The problem at this site is how to grip a surface that is rich in carboxylates and studded with aromatic rings. Acidic side chains are costly to take out of water unless they get a partner in return, while rings favor close nonpolar contact. The target is an N-acetyltransferase domain-containing protein from Bacteroidota, and the binder is a 65-residue minibinder.

Target sequence: MGLKLIEDREFERDYELDDDGREITIVFDEWDYTFSFRENGERIGDEFVFIDESGNEEKYLLARMFSPFPGSGIGQAVLEMFIDITGASIYTRRNDGIVRDDGSNLIDGAPRFVAKMQKLGLIEEWD

Starting binder: MEPSEWKLISKRRYLRYLNGRSVEEAVYLPDGSVRVRYRDGSEYLLRYDPATGRYYAQRLAEPYQ

Here is the predicted structure of the unmutated complex.
Amino acid sequence: MGLKLIEDREFERDYELDDDGREITIVFDEWDYTFSFRENGERIGDEFVFIDESGNEEKYLLARMFSPFPGSGIGQAVLEMFIDITGASIYTRRNDGIVRDDGSNLIDGAPRFVAKMQKLGLIEEWD
Amino acid sequence: MEPSEWKLISKRRYLRYLNGRSVEEAVYLPDGSVRVRYRDGSEYLLRYDPATGRYYAQRLAEPYQ
């Protein structure tokens, strides 16, 4: 991972990107099950979004997975933080060619990210 | 600052709200509910209904930005 953990404040984790001293905070809104990112106190980029489709808090759909710095290891850090806090499992939509309106379809770099996380055991394997 | 609607939550999530490392204050109210304030400024009202065995939470304040 290209990240160095600086501080863990339970629902916020501060990291340094390893090559230029930039600091990024990963922020978990545990009420909405969303992750956002801050740099220098300002919100940057988009979000990761987890959805409890069943309502039983055991498994969550990872519906959005947009990193502010793709390839930096932020996506993995988000999943690890979610699992550390919630103890829940994470799954994604299978790439079956069906376009869904909730934004959960795997596009761009998401399939490679999901495959990597499945190998690490952070996202459930496909059935 | 408007409170959220009540959410039905798991016991695990209820205990996580109550016992979080970032909890700065927890006030047990006469009706058995608990108001918790976090370091990030967020506040929650937590309730257990013994008649149904269900747990509920309401967000009273959003985190500081």

Every structure and binding outcome here is computed, and none has been measured. Each mutant is compared with the template, meaning the best binder so far.

The sequence containing G20->R, Q58->W and R59->V is predicted to bind more loosely, and it has no reliable docked position. In the template, loop residue G20 grazes target E10, and Q58, on the fourth strand, grazes target W31. Its neighbor R59 lies against that tryptophan and forms salt bridges with target D29 and D32. Valine cannot make those bridges, but any of the three mutations could be responsible.

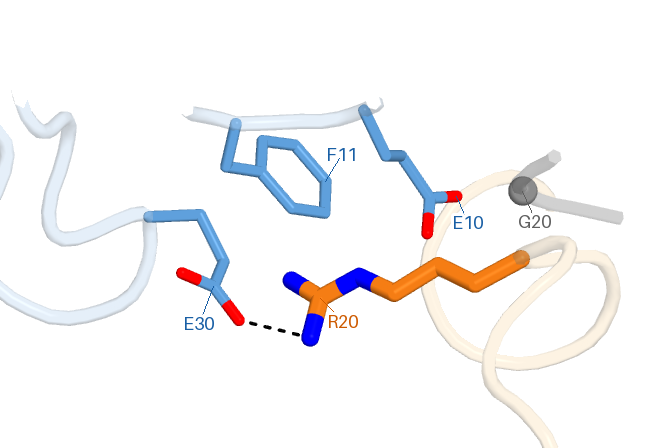
G20->R near target E10, F11 and E30, with the old side chain gray, the new one orange and target residues blue. Here and below, any dashes link polar atoms that lie close in one sampled model; the text follows the consensus of the predictions, so the two can differ.

Variant L8->F is predicted to roughly preserve affinity. The loop leucine has no consistent contact with the target, and the phenylalanine only brushes target E57, so the ring seems to find little to do. The template keeps L8.

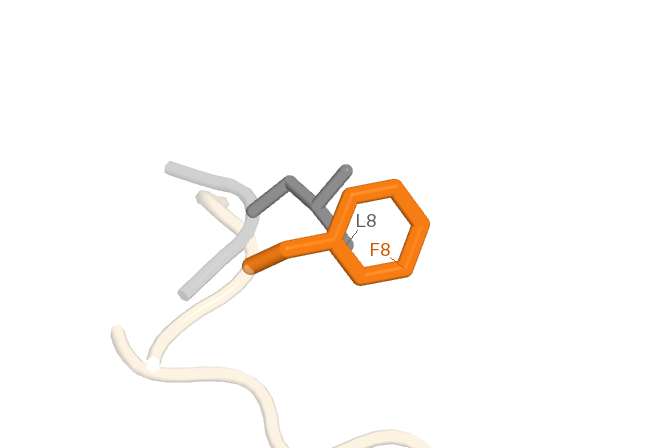
L8->F, with no target residue close enough to draw.

The binder bearing I9->S, S10->Q and R13->Q is expected to stick less well, and its placement becomes uncertain. In the loop, I9 skims target E57, while S10 hydrogen bonds to it through side chain and backbone. R13, on the first helix, pairs with target E30 and E57, hydrogen bonds to the backbone of E30 and W31, and rests against Y33. Removing its charge is a plausible cause, though not an isolated one.

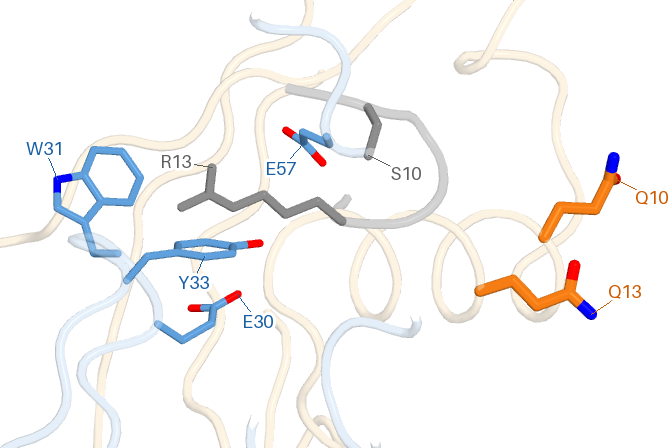
R13->Q and S10->Q laid onto the template's pose, with target E30, W31, Y33 and E57.

In predicted binding, the A57->F variant is impaired. The alanine methyl, on the fourth strand, sits against target W31, and with phenylalanine there the complex has no dependable arrangement. I suspect there is no room for a second ring.

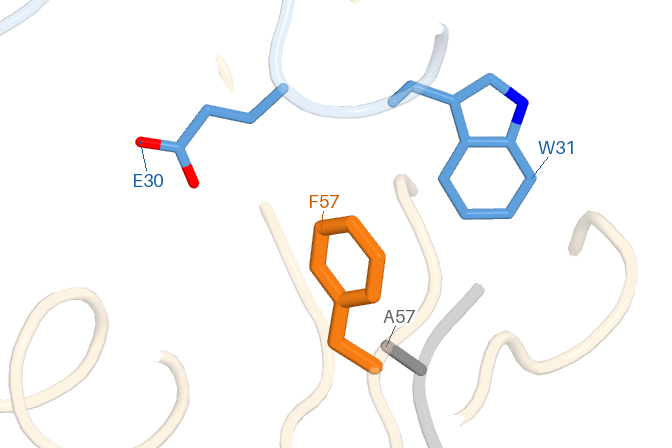
A57->F beside target E30 and W31.

The sequence containing Y64->H is modelled as binding about as tightly as the template. This tyrosine near the C-terminus has only a glancing contact with target R38, and histidine makes no lasting one. Little seems to be at stake in this pose, and Y64 stays.

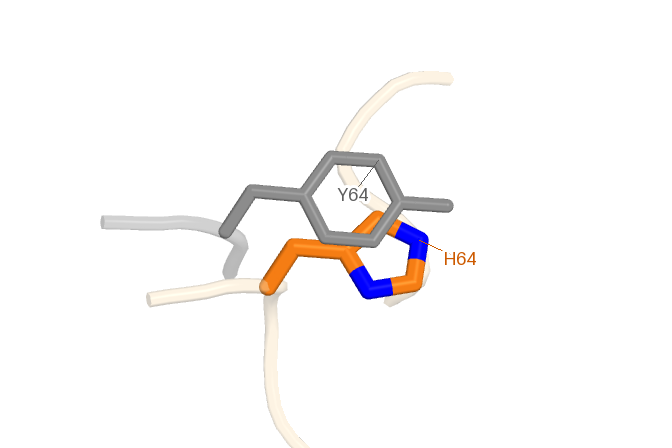
Y64->H, with no target residue within drawing range.

The variant combining S10->N, R13->K and Y44->F is predicted to lower affinity, leaving the docking unresolved. Lysine keeps the charge but lacks the guanidinium with which R13 reaches several acceptors around target E30, W31 and E57. Asparagine replaces the serine bonded to target E57, and third-strand Y44, which lies against target W31, loses its hydroxyl. The mutations look mild, but their effects cannot be separated.

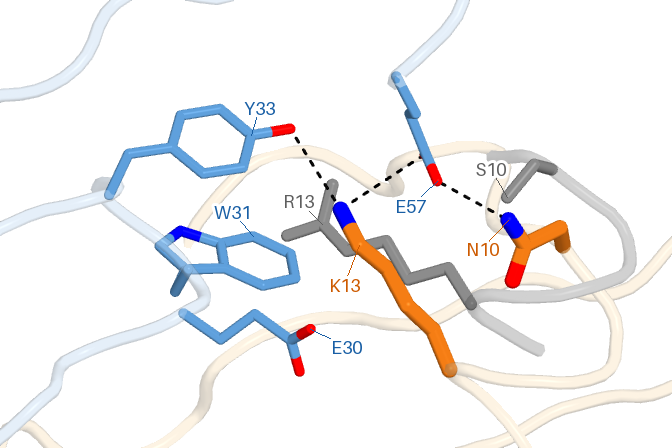
R13->K and S10->N among target E30, W31, Y33 and E57.

The binder bearing R21->Y is expected to stick worse, with no trustworthy pose. R21 reaches from a loop to form a salt bridge with target D8, and it lies along target E10, to which its backbone hydrogen bonds. Tyrosine cannot supply the ion pair, which probably helps anchor this edge of the interface.

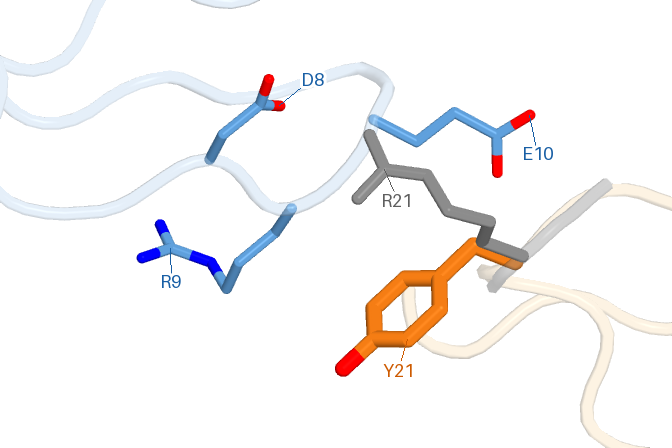
R21->Y next to target D8, R9 and E10.

For the R13->N variant, computed binding is impaired and the binder finds no clear seat. Here the arginine is changed alone. A short, neutral amide presumably cannot span target E30 and E57 or offset their charge, and the loss of R13 could also account for both earlier mutants that replaced it.

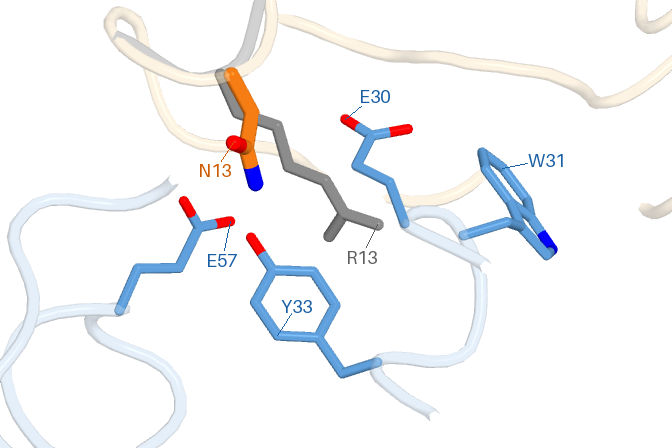
R13->N superimposed on the template's pose, with target E30, W31, Y33 and E57.

The sequence containing I9->L is predicted to bind with much the same tightness. The faint contact with target E57 disappears. Elsewhere, binder S10 loses its backbone bond to target E57, R16 no longer leans on target E30, and R59 gives up target D32. Those contacts appear individually dispensable, but nothing is gained and I9 stays.

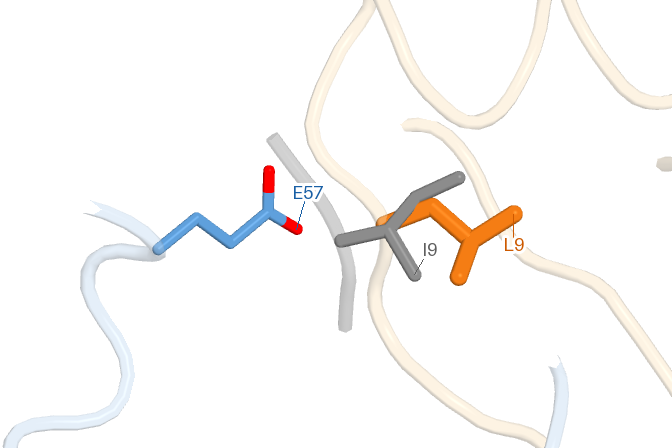
I9->L near target E57.

The variant with S10->T, R12->V and Y17->E is computed to lower affinity, and its pose is uncertain. Threonine adds a branch beside target E57, and valine removes the hydrogen bond from helix residue R12 to the backbone of target T86. Further along the helix, Y17 hydrogen bonds to target E30 and contacts W31, so glutamate there would set one acid against another. Any of these might contribute.

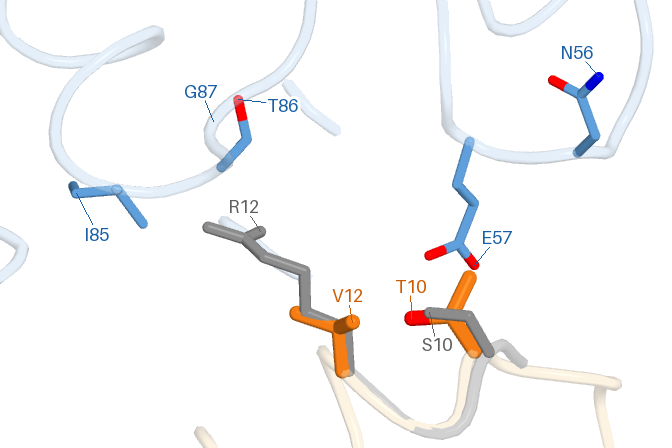
S10->T and R12->V laid onto the template's pose, with target N56, E57, I85, T86 and G87.

The binder bearing A57->M is expected to stick less well, and no convincing complex emerges. Methionine is flexible, yet it fails to improve on the alanine against target W31, just as phenylalanine did. Together they suggest that this spot needs a small side chain.

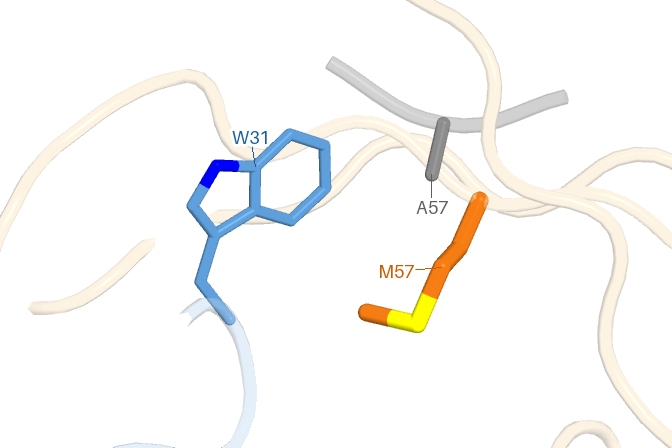
A57->M beside target W31.

In predicted binding, the Y38->M variant is essentially unchanged. Y38, on the second strand, rests on target F11. Methionine lets go of that ring, but binder R16 and S22 take it up, and R16 adds a bond to the backbone of target I85. Meanwhile binder R13 loses its salt bridge to target E30 and its bond to the W31 backbone, and R16 comes off E30. Gains and losses apparently cancel, and Y38 stays.

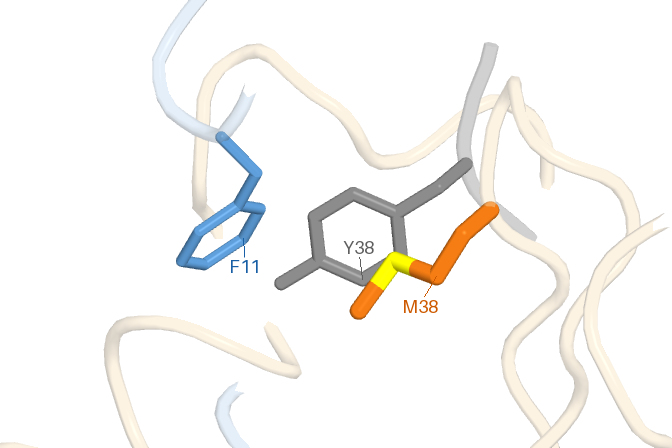
Y38->M near target F11.

The sequence containing Y17->L is predicted to bind far more tightly and becomes the template. Leucine still lies against target E30 but gives up the tyrosine's hydrogen bond to it and the contact with W31. Binder R16 also comes off target E30. Since contacts are only lost, they do not explain the gain, though leucine may let the helix seat more comfortably.

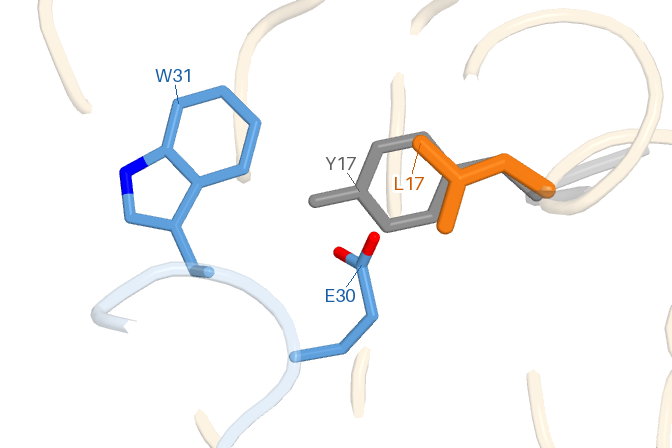
Y17->L beside target E30 and W31.

Variant R12->H is predicted to lower affinity sharply, and the docking loses definition. The arginine hydrogen bonds to the backbone of target T86, at the end of a helix, where exposed carbonyls welcome a positive donor. Histidine is shorter and mostly neutral, so it probably cannot take over.

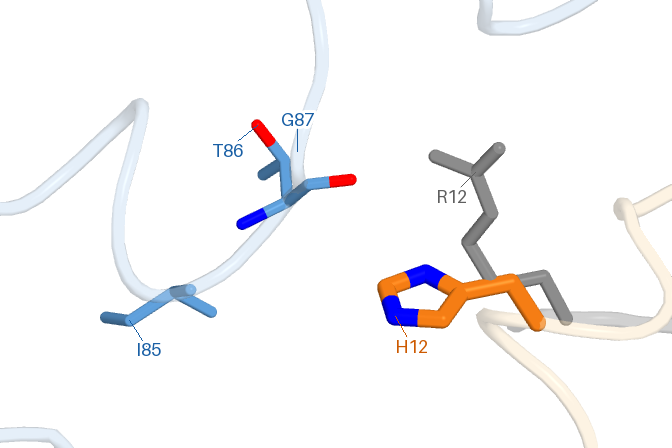
R12->H near target I85, T86 and G87.

The binder bearing L17->M is expected to stick far worse. Both side chains touch target E30, so the contacts again offer no explanation. With tyrosine also behind leucine, the preference seems to be for a compact, branched shape rather than for hydrophobicity in general.

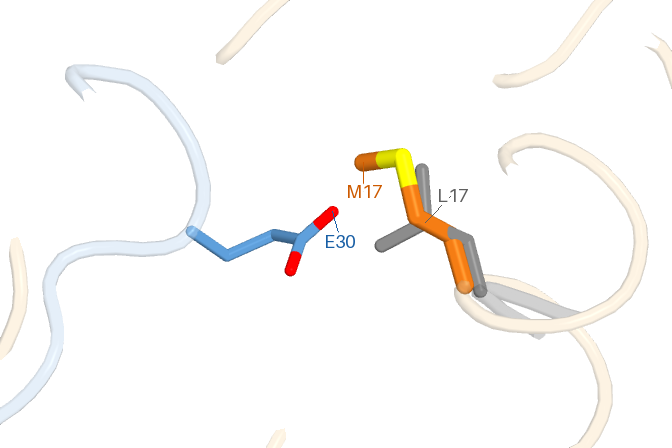
L17->M against target E30.

For the Y38->I variant, computed binding is severely impaired. Isoleucine hardly reaches target F11. Binder R16 picks up that ring and R21 bonds to the backbone of target D8, but binder R39 now sits near the like charge of target R9. Binder S10 loses its backbone bond to target E57, and R13 and A57 lose their contacts with target W31. Since methionine left F11 harmlessly in the earlier template, this wider shift is a likelier cause than the lost ring contact alone.

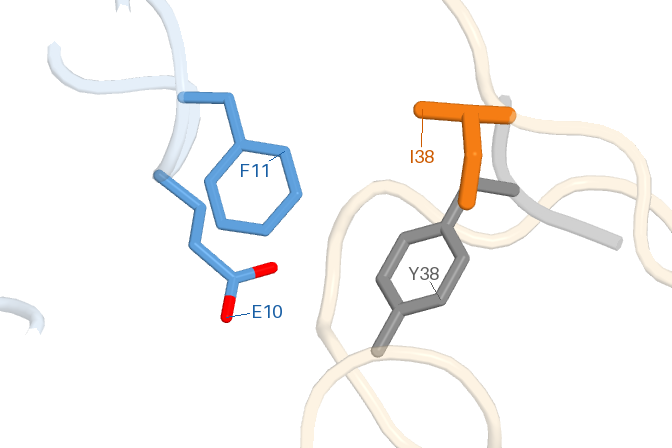
Y38->I near target E10 and F11.

The sequence containing G20->H is predicted to bind much more loosely, with no settled pose. Glycine only skirts target E10, so there is little direct contact to lose. The loop may need glycine's backbone freedom or small size to present binder R21 and S22 to the target, which would also fit the earlier mutant carrying arginine here.

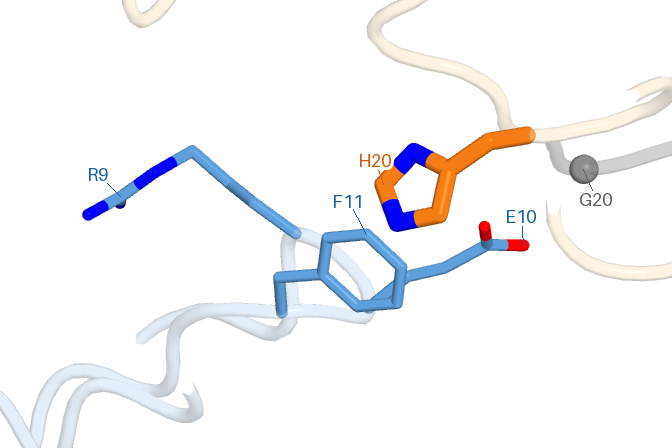
G20->H near target R9, E10 and F11.

Variant S10->K is predicted to enhance affinity and is carried forward. The backbone hydrogen bond to target E57 survives, while the serine's side-chain bond is traded for a long chain lying across target N56 and E57. No salt bridge appears, so I attribute the gain tentatively to broader contact and a positive charge near an acidic loop.

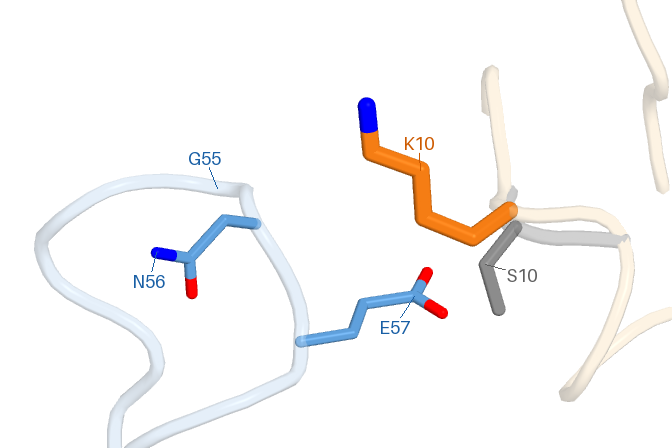
S10->K alongside target G55, N56 and E57.

The binder bearing S4->T, D40->R and L45->Q is expected to stick better, and all three mutations enter the template. T4 touches target W31 as serine did, and position 45, on the third strand, stays clear of the target. Loop residue D40 merely grazes target F11, whereas arginine lies against that ring, bonds to the backbone of target F28 and forms a salt bridge with target E30.

Binder S42 and Y44 now also hydrogen bond to target E30, with the tyrosine resting against it, while binder R13 releases E30 and K7 loses its bond to the target W31 backbone. The charge reversal is the most plausible source of the gain, but it is not tested alone.

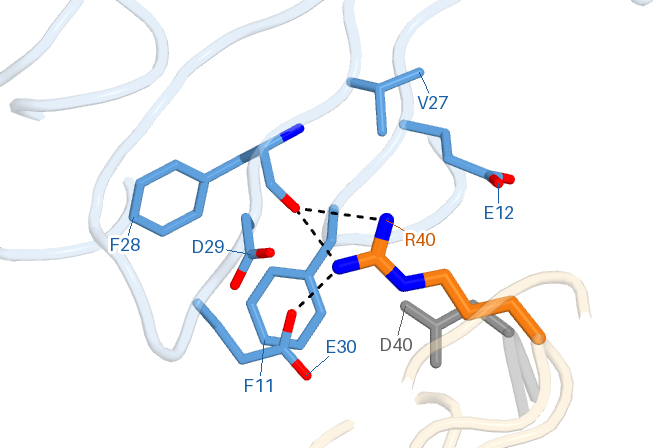
D40->R with target F11, E12, V27, F28, D29 and E30.

The best design overall therefore carries S4->T, S10->K, Y17->L, D40->R and L45->Q. It is predicted to bind far better than the starting binder, with a confidently modelled interface.

Final binder: MEPTEWKLIKKRRYLRLLNGRSVEEAVYLPDGSVRVRYRRGSEYQLRYDPATGRYYAQRLAEPYQ

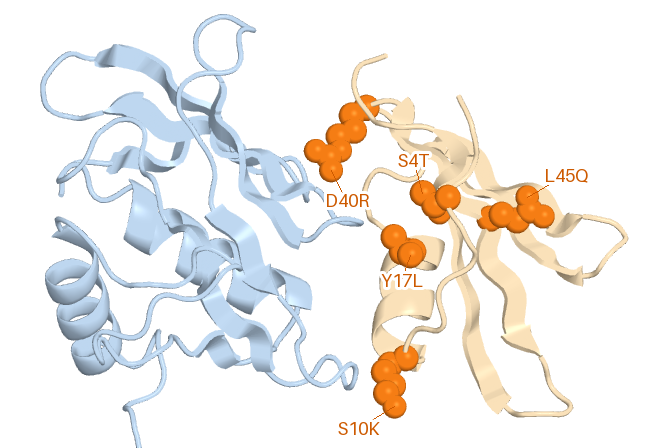
The final complex, with the target pale blue, the binder pale orange and the side chains that differ from the start shown as orange spheres.

The predictions favor a binder that surrounds target W31 and meets the nearby acids with long, basic side chains. Binder T4, K7, Y44, A57 and R59 enclose the tryptophan, and position 57 does best kept small. Arginine is favored at binder 13 for target E57 and the W31 backbone, at 21 for target D8, and at 12 for the target T86 backbone. Lysine suits position 10, across target N56 and E57.

With less direct evidence, the models also support binder R59 pairing with target D29, and R40, S42 and Y44 sharing target E30. Binder R16 covers target Y33, I85 and T86, S22 bonds to target E10, Y38 and R40 meet target F11, and Y64 now lies against target E12, V27 and R38.

Binder L17 and G20 are favored for reasons that seem to involve shape, since neither makes a notable contact in the final complex. The predictions argue against shortening or neutralizing the anchoring arginines, and against bulk at 20 or 57, methionine at 17 and isoleucine at 38.